A Helical Minibinder Against an IPExxxVDY Family Protein

Our starting design was a 65-residue helical minibinder, which sat with its first and fourth helices against an IPExxxVDY family protein from a Flavobacteriaceae bacterium. Its structures were computed, and each mutation's effect was inferred from a model's assessment of the interface, with nothing measured.

The target sequence: MPVLTLEMPADYALVGIHSSEEDYRLAFLFNQVLKASFVLSKTSLDFKNKTVQFPIFEWENEADYCCQYLIGNKQITNTEQSDGYDLFSGNINTINYLIPEKKKIDFFLKIEGDICDKDLNDFVARINQIPQVVSAYLIDTNTIKSTKNLIF

The starting binder: SARDFSELELKFLRGLLKDLAKENPEIAEEADLDDDDSIAETFERYADELDLDEELRQFRRMLAQ

Modelled complex:
Amino acid sequence: MPVLTLEMPADYALVGIHSSEEDYRLAFLFNQVLKASFVLSKTSLDFKNKTVQFPIFEWENEADYCCQYLIGNKQITNTEQSDGYDLFSGNINTINYLIPEKKKIDFFLKIEGDICDKDLNDFVARINQIPQVVSAYLIDTNTIKSTKNLIF
Amino acid sequence: SARDFSELELKFLRGLLKDLAKENPEIAEEADLDDDDSIAETFERYADELDLDEELRQFRRMLAQ
Repeated sequence: MPVLTLEMPADYALVGIHSSEEDYRLAFLFNQVLKASFVLSKTSLDFKNKTVQFPIFEWENEADYCCQYLIGNKQITNTEQSDGYDLFSGNINTINYLIPEKKKIDFFLKIEGDICDKDLNDFVARINQIPQVVSAYLIDTNTIKSTKNLIF
Repeated sequence: SARDFSELELKFLRGLLKDLAKENPEIAEEADLDDDDSIAETFERYADELDLDEELRQFRRMLAQ
């Protein structure tokens, strides 16, 4: 018999999103369709001595006492290598993941605040109605090992 | 003119026109989405008809805030 998991409450809800859009385009679509107010945050998530930066689009929804953050899971860095072999510029492209164990997820939507399960599920359903979104679903945060990368 | 738009704005317009081309065959046939001048010209041609100026304005506000 499967055991209903007693999940420890997270301080936030996490939505995984599959979409081929760029982060700024997805944020724009959310603002149009969901009547959200995402803006490019002055703060980014920085890694590897700030050589890898993940932009954050944020929506401080004061009316519903919640904050939402849209972040891409993948950042590609180009490192030029000029040592030794120099045939065609020596560029190396490295794919960096915010949550490496979830490489197939394109974007995360982190939702902080006092939102009930019904409203959260309704919101995810509205996201799934956006044509440019292939799928969106709630992530069980207990399945993520890299949770420290989502503290910001 | 492509000179009237930043690089990021041209990328936004490219995505917008790509979506519009799915429902507007004339855009699909006329626009060269790999050419920034064609992107700008196509946007300017259809901006009033499809109210695209407001979408660009909202995009600019999202990035400036």

At the centre of the site lay a target helix bearing Y24, R25, A27 and F28. From the binder's first helix, L8 rested on target Y24, F12 rested on F28, and D19 formed a salt bridge with R25 while lying near the like-charged E21. From the fourth helix, E55, Q58 and F59 gathered around target F28, with F59 also reaching Y24. Binder M62 and L63 extended the interface to the target's L40 and F57, and the terminal Q65 lay against target V39.

Each variant carried one mutation and was compared with the incumbent, the best design up to that point. Mutations always refer to the binder.

M62S probably impaired binding. The methionine, on the fourth helix, had nestled among target Y24, A27, F28 and F57, while its backbone hydrogen-bonded to that of L40. With serine, the model could not place the binder reliably. Serine can offer the same backbone bond, so the likely loss was the long, nonpolar side chain.

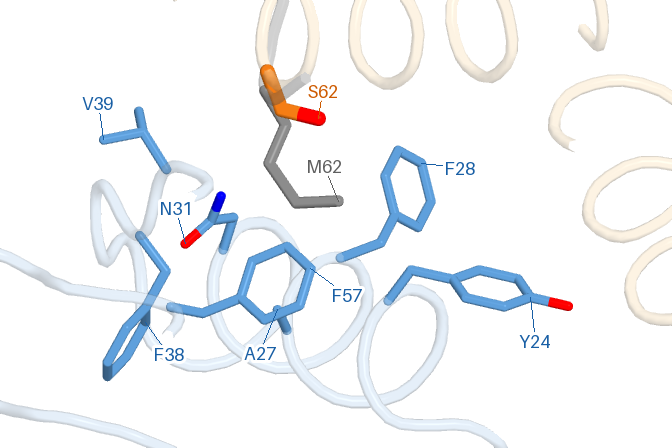
M62S, laid onto the earlier design's pose near target Y24, A27, F28 and F57, with the old side chain gray, the new one orange and target residues blue. The close-ups each come from a single predicted structure, whose polar contacts are dashed; the text goes by what most predictions agree on, which may be fewer bonds.

The F12V variant's affinity was estimated to be lower than the incumbent's. On the first helix, F12 had set its ring against target F28, and with valine no dependable pose emerged. Valine is hydrophobic too, but presumably too short to cover that aromatic surface.

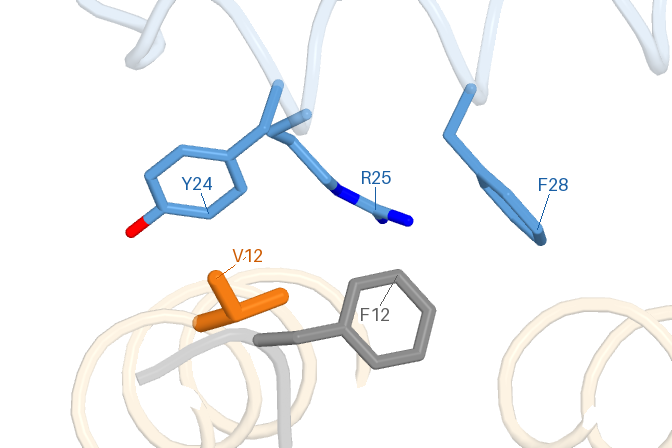
F12V, laid onto the earlier design's pose, with target Y24, R25 and F28.

What D19H did, basically, was reduce predicted binding. The aspartate had paired with target R25, and the histidine variant had no convincing placement. A mostly neutral histidine would ease any repulsion from target E21, but it would also give up the salt bridge, which seems to have mattered more.

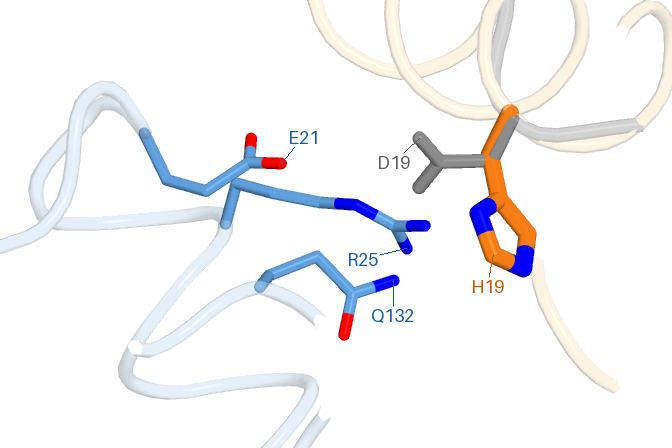
D19H, laid onto the earlier design's pose, with target E21, R25 and Q132.

The sequence containing F12K was predicted to bind more loosely. The ring that had met target F28 was gone, and the binding mode became uncertain. Lysine has length but no flat face, and its positive charge may have been unwelcome near target R25.

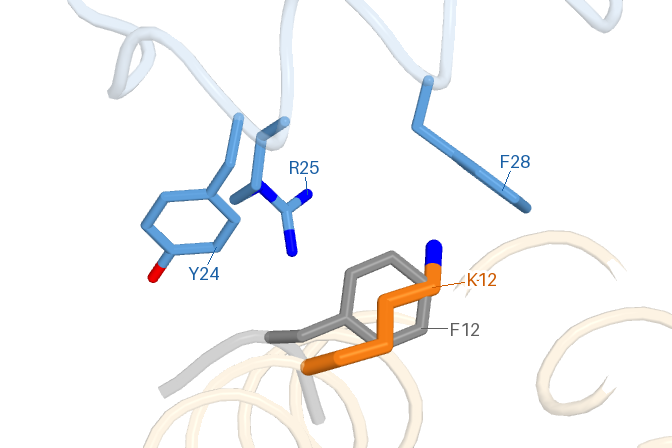
F12K beside target Y24, R25 and F28.

The model suggested that L8F left affinity lower than before. Leucine had leaned on target Y24 from the first helix, and phenylalanine gave no trustworthy arrangement. Pairing a ring with a tyrosine sounds attractive, but a rigid ring may not fit where a leucine does.

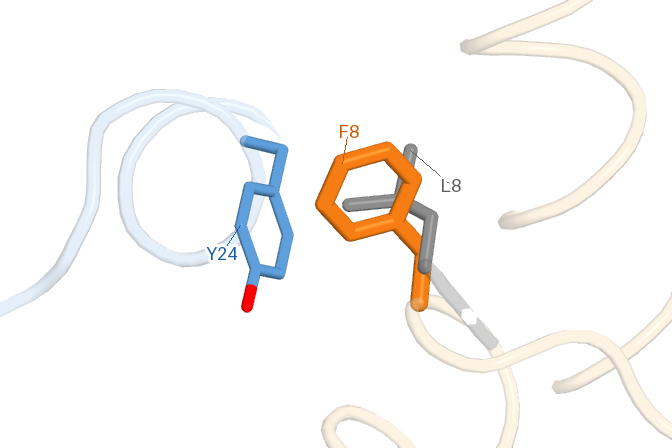
L8F beside target Y24.

Following F12W, the target was expected to be bound about as well as by the incumbent. Tryptophan lay against target F28 just as phenylalanine had. Alongside valine and lysine, this suggested that position 12 needed an aromatic face, with no evident reward for a larger one. The incumbent kept F12.

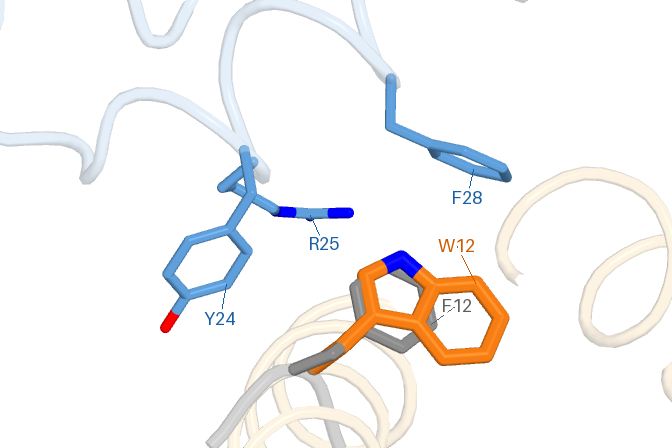
F12W with target Y24, R25 and F28.

L16V probably made little difference to binding. This first-helix leucine only grazed target R25, and valine did the same. Exchanging one nonpolar side chain for a smaller one apparently lost little and added nothing, so the leucine stayed.

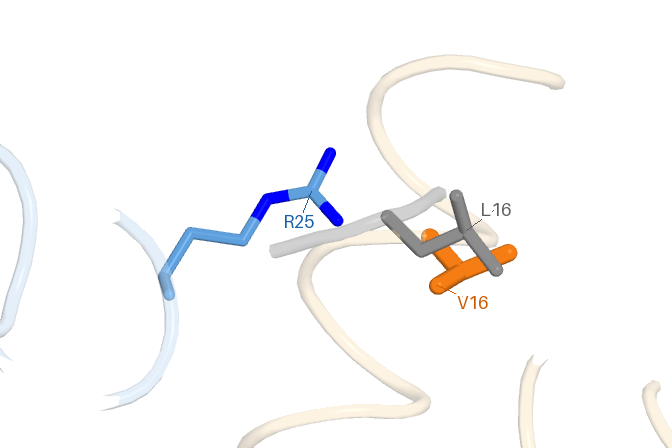
L16V near target R25.

The F59Y variant's affinity was estimated to fall below the incumbent's. F59 had touched both target Y24 and F28, whereas the tyrosine variant could not be positioned with confidence. The only addition was a hydroxyl, which may have lacked room or a hydrogen-bonding partner among those rings.

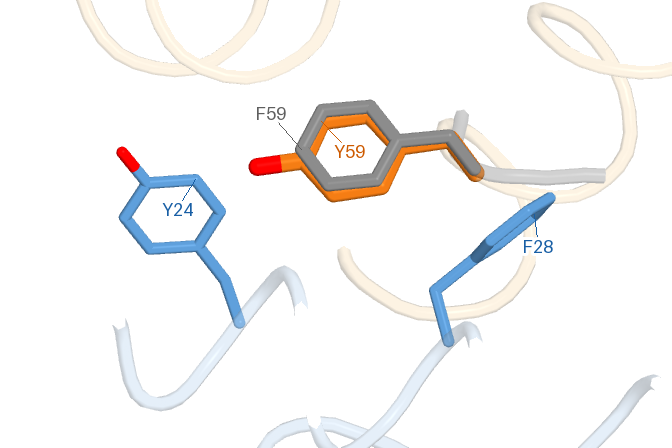
F59Y with target Y24 and F28.

What F59W did was weaken the modelled binding. In place of phenylalanine's fit against target Y24 and F28, we had an unsettled complex. Tryptophan had been tolerated at position 12, but the space here seemed less forgiving of extra bulk.

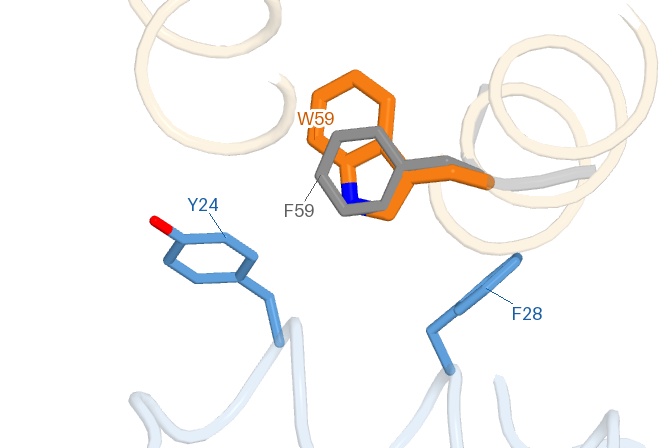
F59W with target Y24 and F28.

The sequence containing Q58F bound the target less tightly in the prediction. Glutamine had rested against target F28 from the fourth helix, and the variant yielded no reliable pose. The contacts did not explain why, though another ring may have crowded an already well-covered F28.

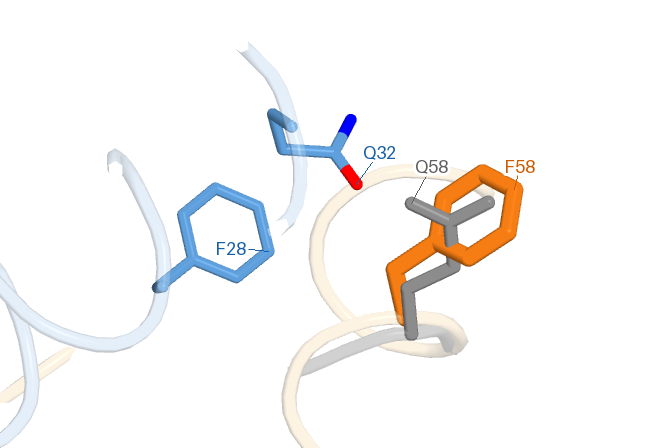
Q58F near target F28 and Q32.

The model suggested that E55D raised affinity. Both glutamate and aspartate lay against target F28, so the contacts offered no clear explanation. Aspartate keeps the negative charge on a shorter, less flexible side chain, which may have suited this part of the fourth helix. The variant became the incumbent, and D55 was carried forward.

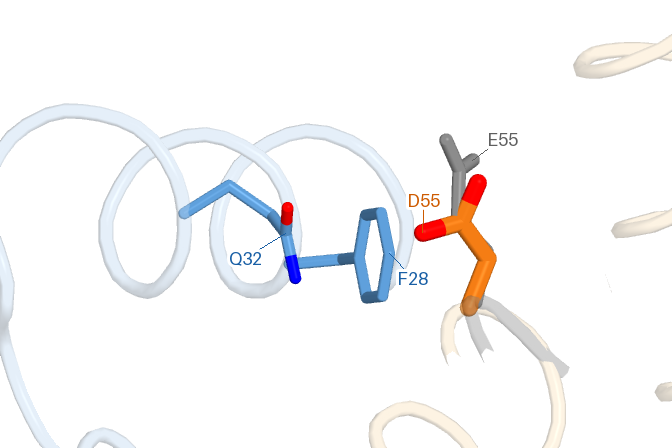
E55D near target F28 and Q32.

Following M62N, the target was expected to be bound far less well than by the incumbent. Methionine's fit among target Y24, A27, F28 and F57 gave way to an uncertain placement. Like serine, asparagine is shorter and polar, and probably a poor filling for a hydrophobic hollow.

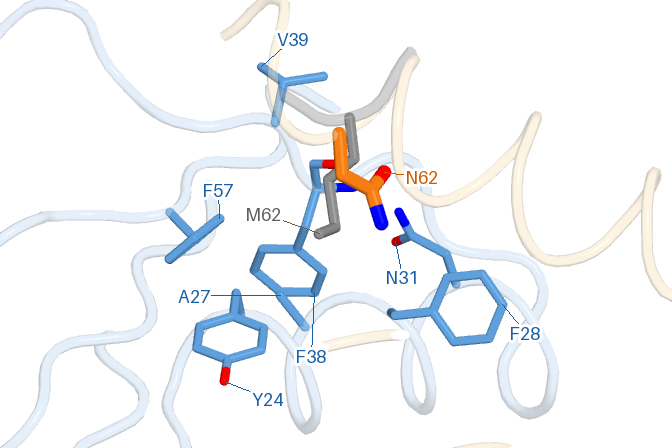
M62N, laid onto the earlier design's pose, with target residues including Y24, A27, F28 and F57.

D19S probably weakened binding. In this incumbent, D19 made its salt bridge to target R25 and also a hydrogen bond to Q132. With serine, the model found no convincing pose. A hydroxyl can hydrogen-bond, but both serine and histidine lack the negative charge, which pointed to the carboxylate as the useful feature.

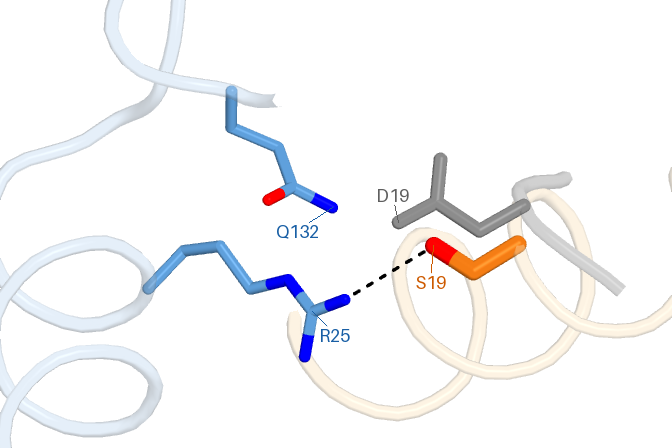
D19S with target R25 and Q132.

The L63M variant's affinity was estimated to be higher than the incumbent's. Near the end of the fourth helix, leucine had contacted target L40 and F57. Methionine kept F57 and traded L40 for Y24. Its unbranched, flexible chain and polarizable sulfur plausibly suited a seat against those aromatic rings. The new incumbent held both D55 and M63.

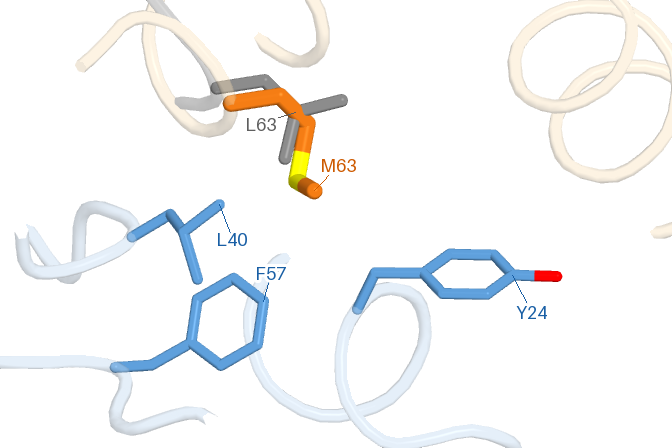
L63M with target Y24, L40 and F57.

What F59Y did, on this updated background, was sharply reduce predicted binding. Phenylalanine had still been lying against target Y24 and F28, and tyrosine again left the pose in doubt. The changes at 55 and 63 had apparently done nothing to accommodate the hydroxyl.

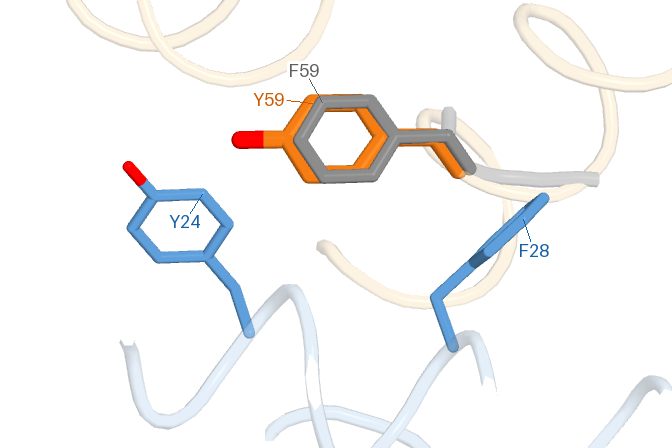
F59Y in the updated design, with target Y24 and F28.

The sequence containing F59T was predicted to bind far more loosely. No credible arrangement replaced the phenylalanine's contacts with target Y24 and F28. Threonine is small, polar and a poor helix former, so it probably could not span the two rings. Shrinking this residue served no better than enlarging it.

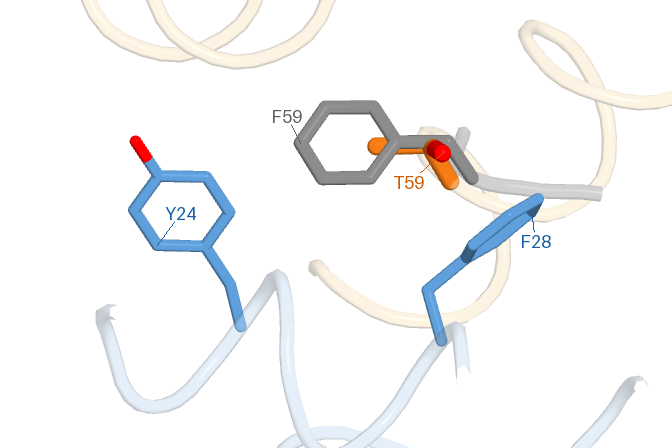
F59T with target Y24 and F28.

The model suggested that L8W left affinity lower than before. Tryptophan still touched target Y24, as leucine had, so keeping a contact was not enough. With phenylalanine also disfavored, the simplest reading was that position 8 preferred leucine's smaller, aliphatic shape.

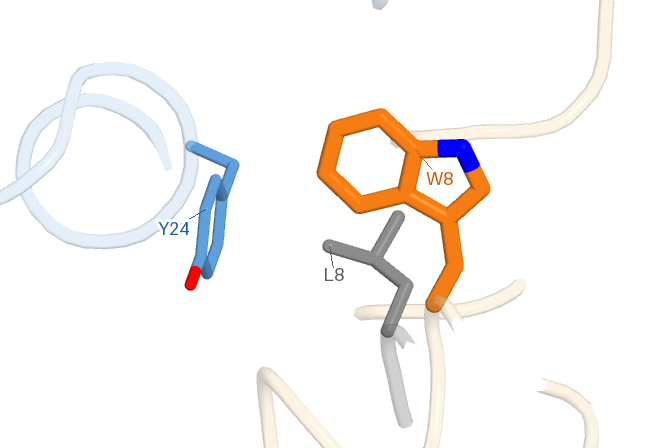
L8W beside target Y24.

Following L16Q, the target was expected to be bound better than by the incumbent. Where leucine had merely brushed target R25, glutamine hydrogen-bonded to it and also lay against F28. Binder F12 gained a contact with R25 as well. Glutamine's reach and its amide, which can accept a hydrogen bond from arginine, likely supplied what leucine and valine could not. Q16 joined D55 and M63 in the incumbent.

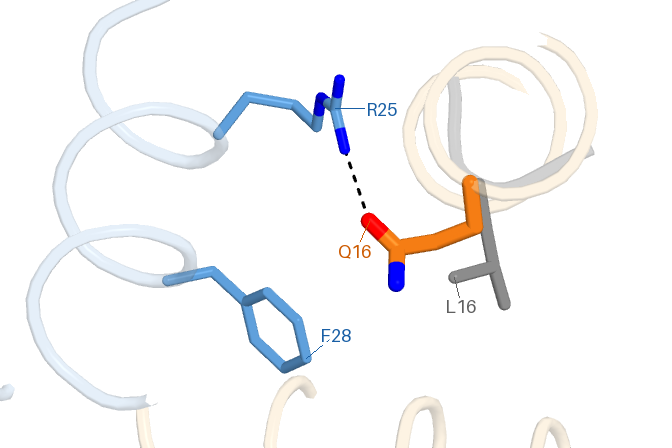
L16Q with target R25 and F28.

F59D probably impaired binding severely. The phenylalanine had bridged target Y24 and F28, and with aspartate the model could not settle on a placement. This mutation removed the ring and put a charge against a nonpolar surface, where shedding its water would be costly.

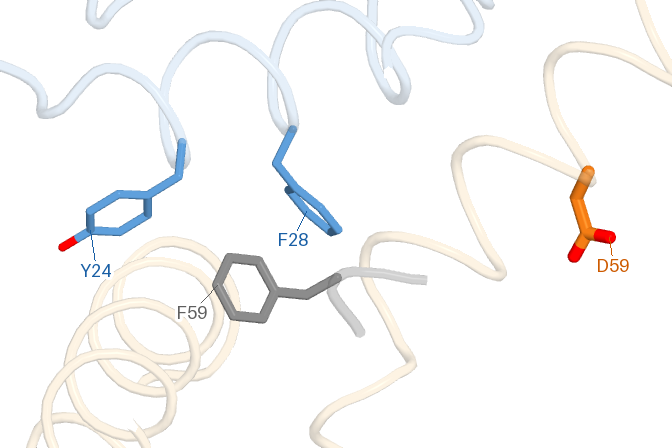
F59D, laid onto the earlier design's pose, with target Y24 and F28.

The best design overall therefore combined E55D, L63M and L16Q. Its predicted binding was far better than that of the starting design, and its interface was modelled with confidence. In that complex, D55 also hydrogen-bonded to target Q32, a contact not seen when the mutation first came in.

The final binder: SARDFSELELKFLRGQLKDLAKENPEIAEEADLDDDDSIAETFERYADELDLDEDLRQFRRMMAQ

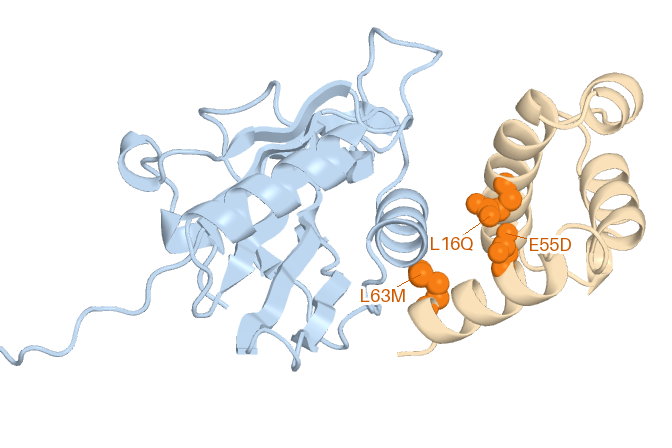
The whole final complex, with the target pale blue, the binder pale orange and the side chains that differ from the start as orange spheres.

So what did this target want from a binder? Above all, the predictions favored close, nonpolar cover for its aromatic residues Y24, F28 and F57. On the binder's fourth helix, that meant phenylalanine at 59, where larger, smaller and more polar replacements all fared worse. It also meant methionine at 62, with its backbone bonded to target L40, and methionine at 63, reaching Y24 and F57. On the first helix, it meant leucine at 8 and an aromatic ring at 12, either phenylalanine or tryptophan.

Around that core, the predictions favored well-placed polar groups: glutamine at 16 and aspartate at 19 to engage target R25, and the shorter acid, aspartate, at 55 beside F28 and Q32. They argued against short polar residues at 59 and 62, valine or lysine at 12, losing the charge at 19, and adding rings at 8 or 58. Although the target presented an aromatic surface, extra aromatic bulk never improved predicted binding. The gains came from modest adjustments of shape and polarity around the core.